Minibinder variants against a cyclic nucleotide-binding domain-containing protein

The target is a cyclic nucleotide-binding domain-containing protein.

Target sequence: MTKSKINLKSKLESIKDYWSPKVIAELNDYQFKLAKIKDEFIWHEHNDTDEAFIVIEGNIEIELEDSTVELSEGEMFIVPKGAKHKPTARGEAHIMLIEPRDVKNTGDIENELTAKNDIWI

Starting binder: LTKLERLQARARRLQRQAARAQAKFAPVKGEGGPMERAWRHQVEILQGMIRKTKALIRQEKAAQ

The two are predicted to dock like this:
Amino acid sequence: MTKSKINLKSKLESIKDYWSPKVIAELNDYQFKLAKIKDEFIWHEHNDTDEAFIVIEGNIEIELEDSTVELSEGEMFIVPKGAKHKPTARGEAHIMLIEPRDVKNTGDIENELTAKNDIWI
Amino acid sequence: LTKLERLQARARRLQRQAARAQAKFAPVKGEGGPMERAWRHQVEILQGMIRKTKALIRQEKAAQ
């Protein structure tokens, strides 16, 4: 295998846009994605897949139908499939997402906030 | 906070989000494109969550 280590902070420095996850690695059918996020996103759900949020830097909230999960640097939360959720950053936050290949950031609905999928950095 | 206070705070938070979504929806209403569908969906989701939360508030008050 010719794989090399991945420095998350270096990869994050190459990201210039918000709410646009970039793939840094694959493990079986799952992709590891990095994103910079700022302000609030929209409510959405992924009917068939769970989604892991890991905070690399900053603070986020994940609003769910019945609760709100606050995450700081070094914390993670798995949003179960079918759960409506809305992520929000306090200021700017840098996160890792882990989810299967071909999952859209806006769920099943395409709109102006839908990021391009499978963009490697 | 009590359960009732948490539910009331949640309803207010959702109502503020719905107001922002409605402000995004109003200028595109009737256009029939992806922006109208997206913001109509956000308004509908938020209104549903508000109705559910208000029902839980009524249920909690009745239990006191």
């Amino acid at each position: 295998m010719t794989k090399s280590k991945i420095n998350l902070k270096s990869k994050l420095e190459s990201i210039k846009d918000y709410w646009s996850p970039k793939v840094i690695a694959e493990l079986n059918d799952y992709q590891f994605k990095l994103a910079k996020i700022k302000d609030e996103f929209i409510w959405h759900e992924h009917n068939d897949t769970d989604e892991a949020f890991i905070v690399i830097e900053g603070n986020i909230e994940i609003e769910l139908e019945d609760s709100t999960v606050e995450l700081s640097e070094g914390e993670m939360f798995i949003v179960p499939k079918g759960a409506k959720h809305k992520p929000t950053a306090r200021g700017e936050a840098h996160i890792m997402l882990i989810e299967p290949r071909d999952v859209k950031n806006t769920g099943d609905i395409e709109n102006e906030l839908t990021a391009k999928n499978d963009i490697w950095i | 906070l009590t359960k009732l206070e948490r539910l009331q705070a949640r309803a207010r938070r959702l109502q503020r989000q719905a107001a922002r979504a409605q402000a995004k929806f109003a200028p595109v209403k009737g256009e029939g494109g992806p922006m109208e569908r997206a913001w109509r969906h956000q308004v509908e989701i938020l209104q549903g969550m508000i109705r559910k939360t208000k029902a839980l508030i009524r249920q909690e008050k009745a239990a006191q």

All structures and outcomes here are predicted by a model, and none has been checked by experiment.

R10→K ranks about level with the starting design, which remains the baseline. On the binder's first helix, lysine keeps arginine's hydrogen bond to the backbone of target E65 and adds a salt bridge to D66. Losses elsewhere, including the bridge from binder R13 to target E61, may offset that gain.

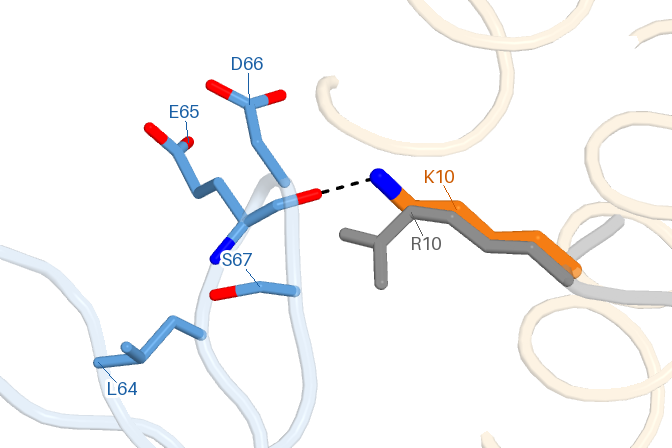
R10→K beside target E65 and D66, with the old side chain in gray, the new one in orange and target residues in blue. Each close-up shows one of several predicted models, with close polar atoms joined by dashes; the description keeps to bonds found in a majority of the models.

R13→M is predicted to be tolerated, and the baseline stays. The first-helix arginine forms salt bridges with target E61 and E63, which methionine cannot make. The variant's placement is uncertain, so contacts do not explain the unchanged rank.

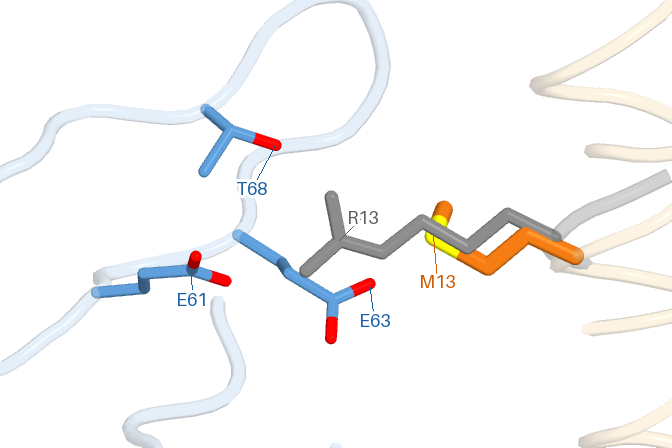
R13→M with target E61, E63 and T68.

L46→R comes out behind in the prediction. Leucine, on the binder's second helix, rests against target W43. The arginine design has no reliable modelled arrangement, but a long, charged side chain plausibly suits this nonpolar contact poorly.

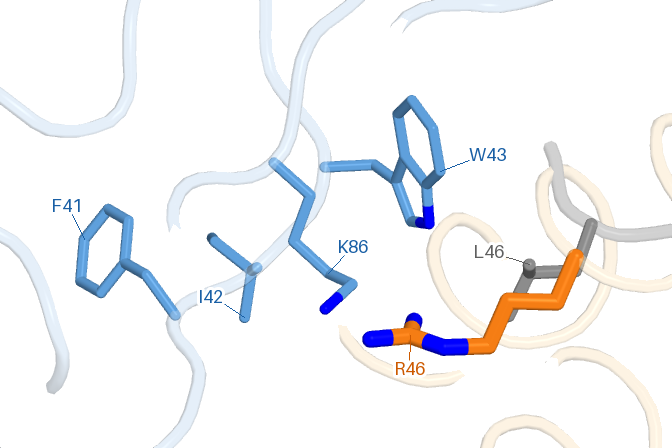
L46→R with target I42, W43 and K86.

R20→L + I45→N ranks lower than the baseline. Binder R20, on the first helix, pairs with target E40 while lying near the positive K86, and I45, on the second, touches target W43. Either removing the salt bridge or making a hydrophobic contact polar could be responsible, and the new complex is too uncertain to say which.

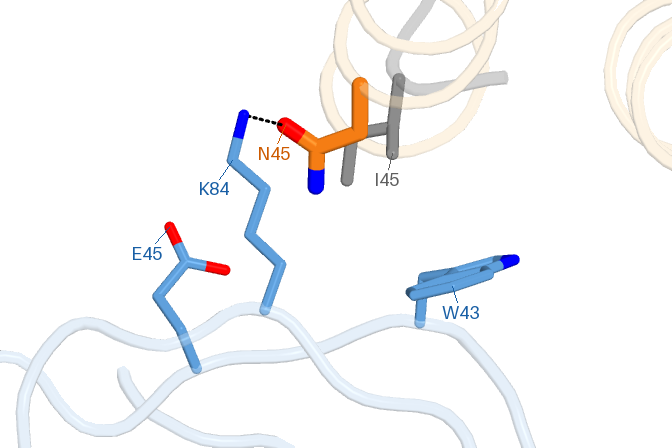
I45→N with target W43, E45 and K84.

Q17→K is expected to give a weaker binder. This first-helix glutamine hydrogen-bonds to target W43 and E63 and lies against K86. The lysine design cannot be placed reliably. An amide both donates and accepts hydrogen bonds, whereas lysine only donates and may be repelled by target K86.

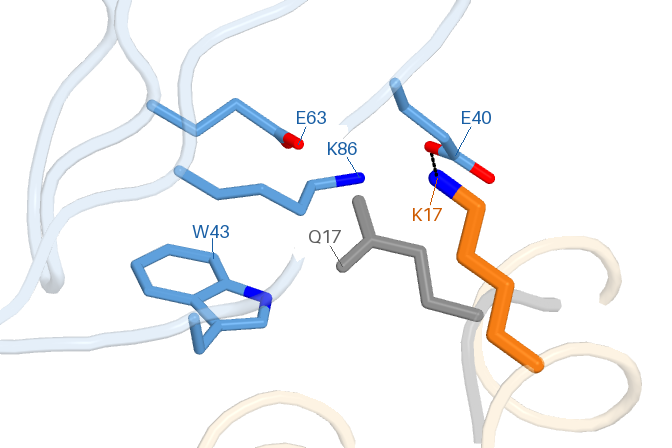
Q17→K with target E40, W43, E63 and K86.

M35→K + W39→R leaves the prediction essentially unchanged and is not kept. Early in the second helix, lysine lies against target E112 as methionine does, while arginine gives up tryptophan's contact with target I42 and finds no lasting partner. Neither original side chain appears essential here.

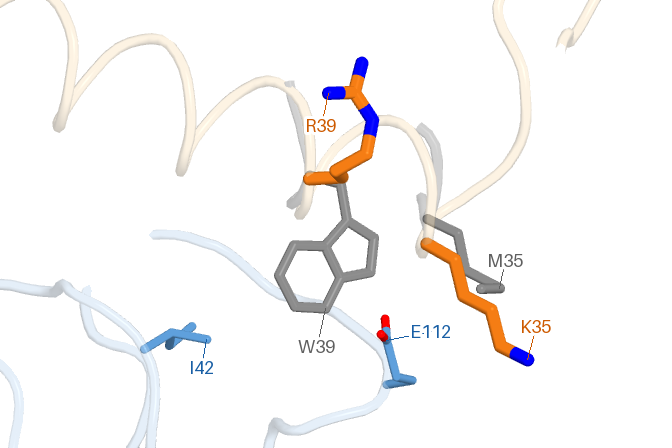
M35→K + W39→R with target I42 and E112.

With M49→F, the modelled interaction gets stronger, and this design becomes the baseline. Methionine on the second helix touches target W43 and E65. Phenylalanine keeps both and also reaches K84. Its broad, rigid ring probably fits better against the tryptophan and the nonpolar stems of the charged residues.

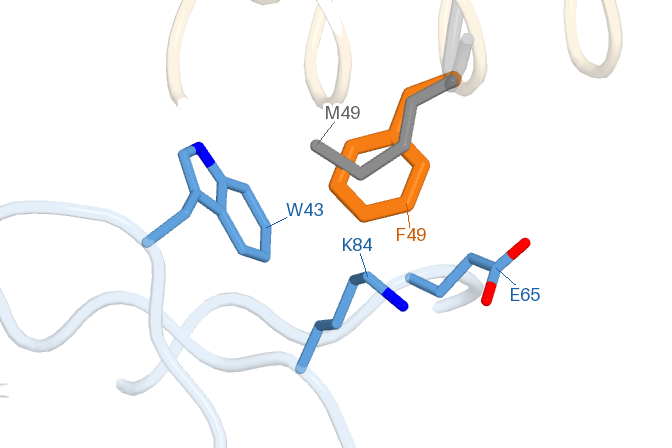
M49→F with target W43, E65 and K84.

Q17→H + R20→M is predicted to be damaging relative to the new baseline. The edits replace the amide bonded to target W43 and E63 and the charge paired with target E40. No dependable geometry emerges, so the cost cannot be assigned, though it agrees with a preference for glutamine at binder position 17.

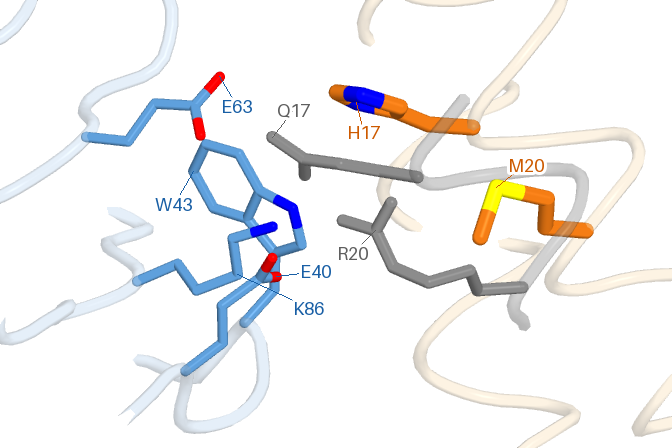
Q17→H + R20→M with target E40, W43, E63 and K86.

L46→W ranks far lower. Leucine's contact with target W43 gives way to a complex that cannot be modelled with confidence. Tryptophan is largely nonpolar, so charge alone cannot account for the results at this position. Since arginine also falls behind, the space may be too tight for anything much larger than leucine.

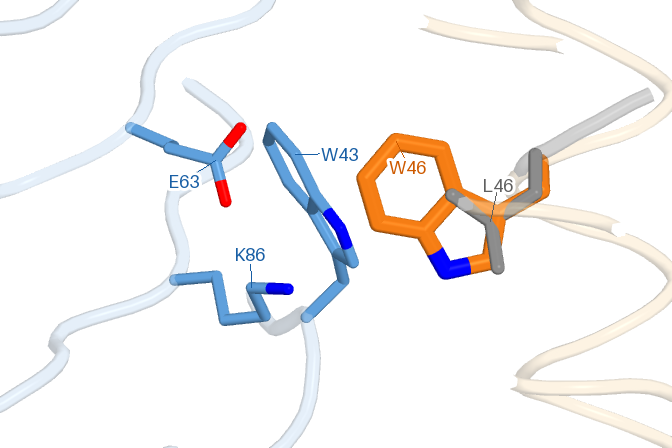
L46→W with target W43, E63 and K86.

I45→W makes little difference to the prediction, so isoleucine stays. In the baseline it touches target W43 and K84, and tryptophan extends that patch to H44 and E45. Meanwhile binder A38 and H41 lose their contacts with target N111 and I109. There seems to be room for bulk here, but no net benefit.

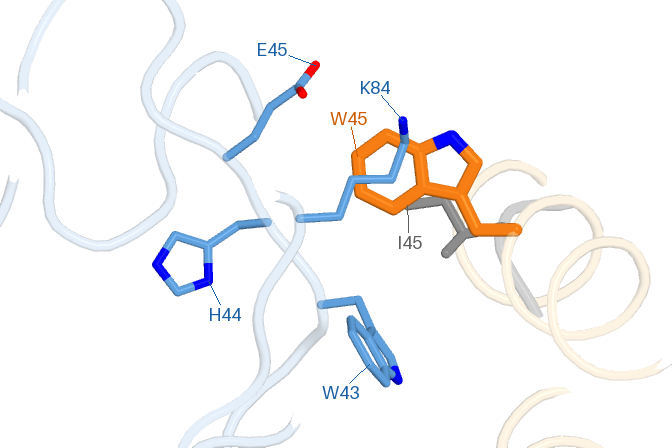
I45→W with target W43, H44, E45 and K84.

A38→L comes out ahead in the prediction and joins F49 in the baseline. Alanine on the second helix reaches only target N111, whereas leucine spans the loop residues I42, N111 and L113. Nearby, binder P34 gains contact with target N111 and a backbone hydrogen bond with E112, and binder R37 bonds to the backbone of target E110. Filling this partly hydrophobic space seems to seat the helix against the loops, outweighing the lost salt bridge between binder R20 and target E40.

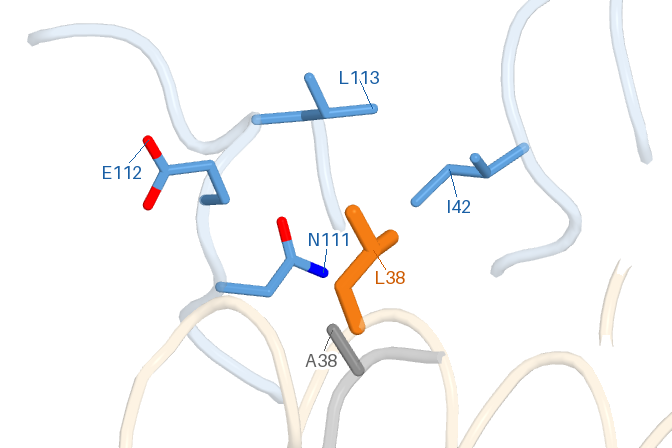
A38→L with target I42, N111, E112 and L113.

F49→H is expected to make a much weaker binder. Histidine still touches target W43 and E65 but no longer reaches K84, and binder P34 loses its hold on target N111 and E112. The bridge from binder R20 to target E40 returns without rescuing the design. A smaller, more polar ring appears to be a poor substitute on this surface.

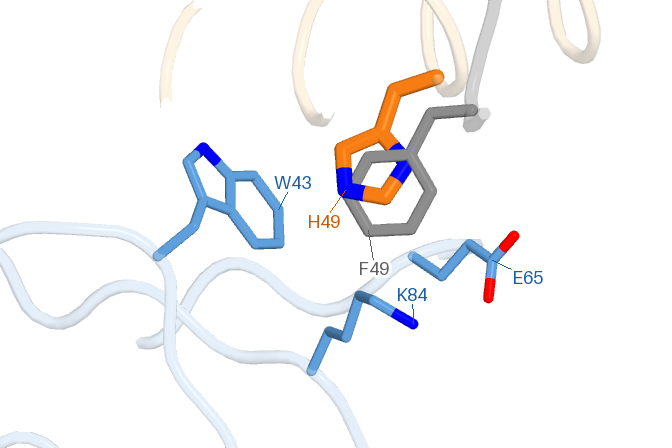
F49→H with target W43, E65 and K84.

Q42→D ranks alongside the baseline and is not carried forward. Like the second-helix glutamine, aspartate lies against target I42 and W43 and hydrogen-bonds to the W43 backbone. Its charge attracts target K86 but sits close to the negative E40. The binder also shifts, rearranging its R13 contacts and breaking the bonds from its Q17 to target W43 and K86. These gains and losses may roughly cancel.

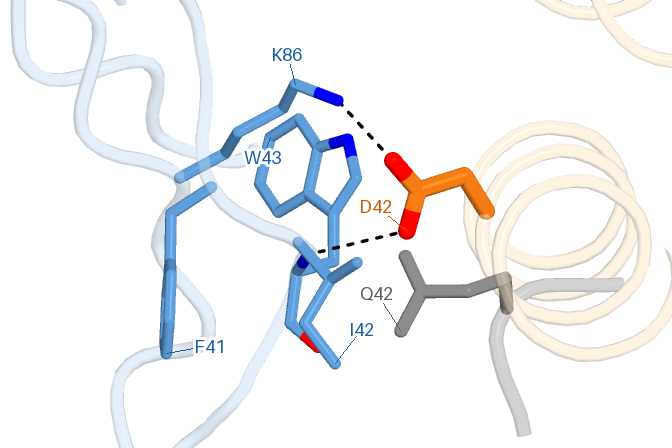
Q42→D with target I42, W43 and K86.

With R10→H + Q17→R, the modelled interaction gets much weaker. Binder position 10 only grazes the target before and after. At position 17, hydrogen bonds to target W43, E63 and K86 give way to a salt bridge with E63 and a positive charge beside K86. Binder R13 loses its own bridge to target E63, and binder L46 leaves target W43. Given the earlier lysine result, R17 is the likelier cause, although this design does not isolate it.

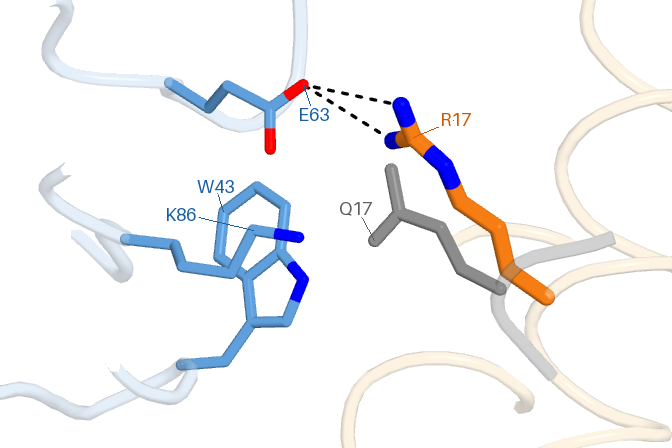
Q17→R with target W43, E63 and K86.

K52→R is predicted to be advantageous and enters the baseline with L38 and F49. Both side chains form a salt bridge from the second helix to target E65, so the contacts do not explain the gain. Arginine's flat, charged group may simply meet the carboxylate with better geometry.

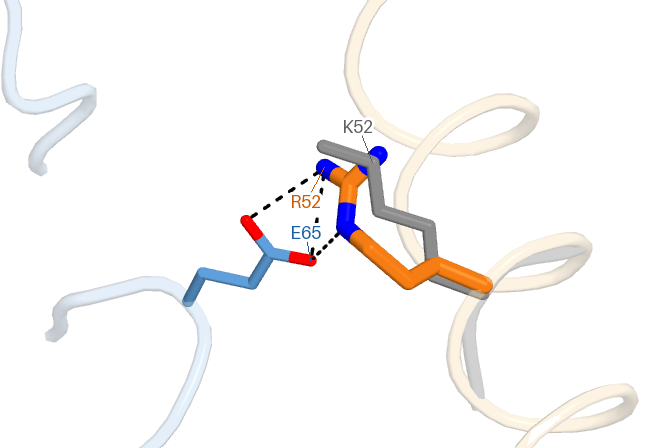
K52→R with target E65.

F49→G comes out far behind in the prediction. Removing the ring abandons target W43 and K84 and leaves only a faint contact with E65. The backbone bond between binder P34 and target E112 also goes. Lost packing probably dominates despite new contacts elsewhere, and glycine may loosen the helix too.

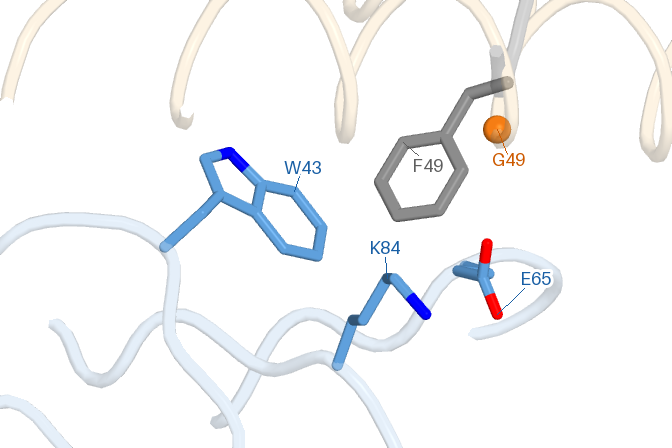
F49→G with target W43, E65 and K84.

L14→F + I45→V ranks higher, and both edits are kept. Leucine on the first helix has no consistent target partner, but phenylalanine reaches target W43 and E65, which binder F49 also touches. Valine preserves isoleucine's contacts with target W43 and K84. Binder H41 gains a hydrogen bond to target E45, while binder R10 loses one to the backbone of target D66. The added ring is a plausible source of the gain, but neither edit is tried alone.

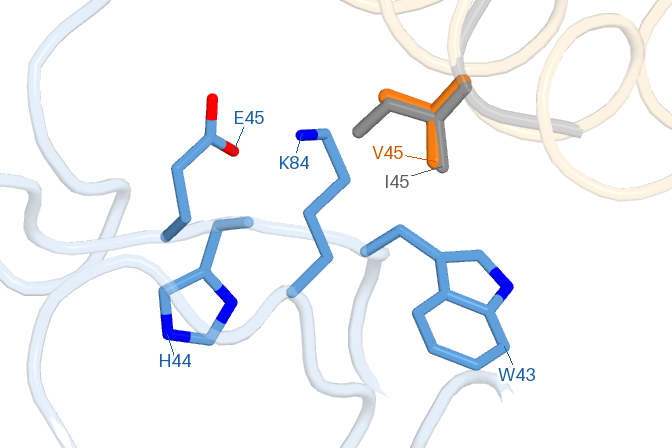
I45→V with target W43, H44, E45 and K84.

The best design carries L14→F + A38→L + I45→V + M49→F + K52→R. It ranks far higher than the start, and its interface is predicted with confidence.

Final binder: LTKLERLQARARRFQRQAARAQAKFAPVKGEGGPMERLWRHQVEVLQGFIRRTKALIRQEKAAQ

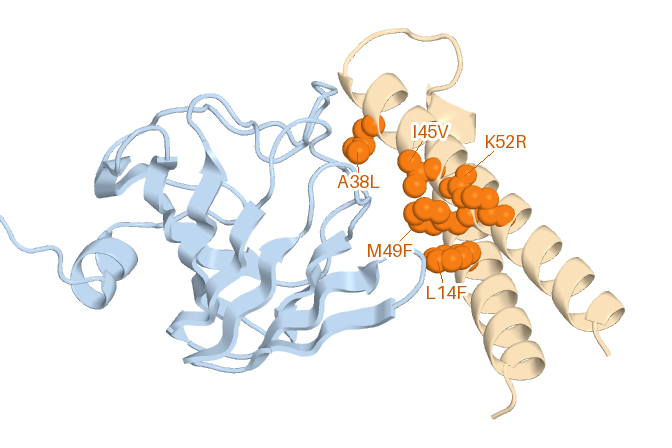
The whole final complex, with the target in pale blue, the binder in pale orange and side chains that differ from the start as orange spheres.

The predictions favor a binder that surrounds target W43 with nonpolar side chains of suitable size: phenylalanine at 49, leucine at 46, and phenylalanine at 14 together with valine at 45, a position that also accepts isoleucine or tryptophan. They also favor leucine at 38 against target I42, N111 and L113, a neutral glutamine at 17 bonding to target W43, E63 and K86, and arginine at 52 facing target E65. Binder positions 10, 13, 35, 39 and 42 each tolerate a substitution without improving.

The same predictions argue against histidine or glycine at binder position 49, arginine or tryptophan at 46, and a positive charge at 17. An added salt bridge or a wider contact patch appears to bring little when it comes at the expense of contacts elsewhere.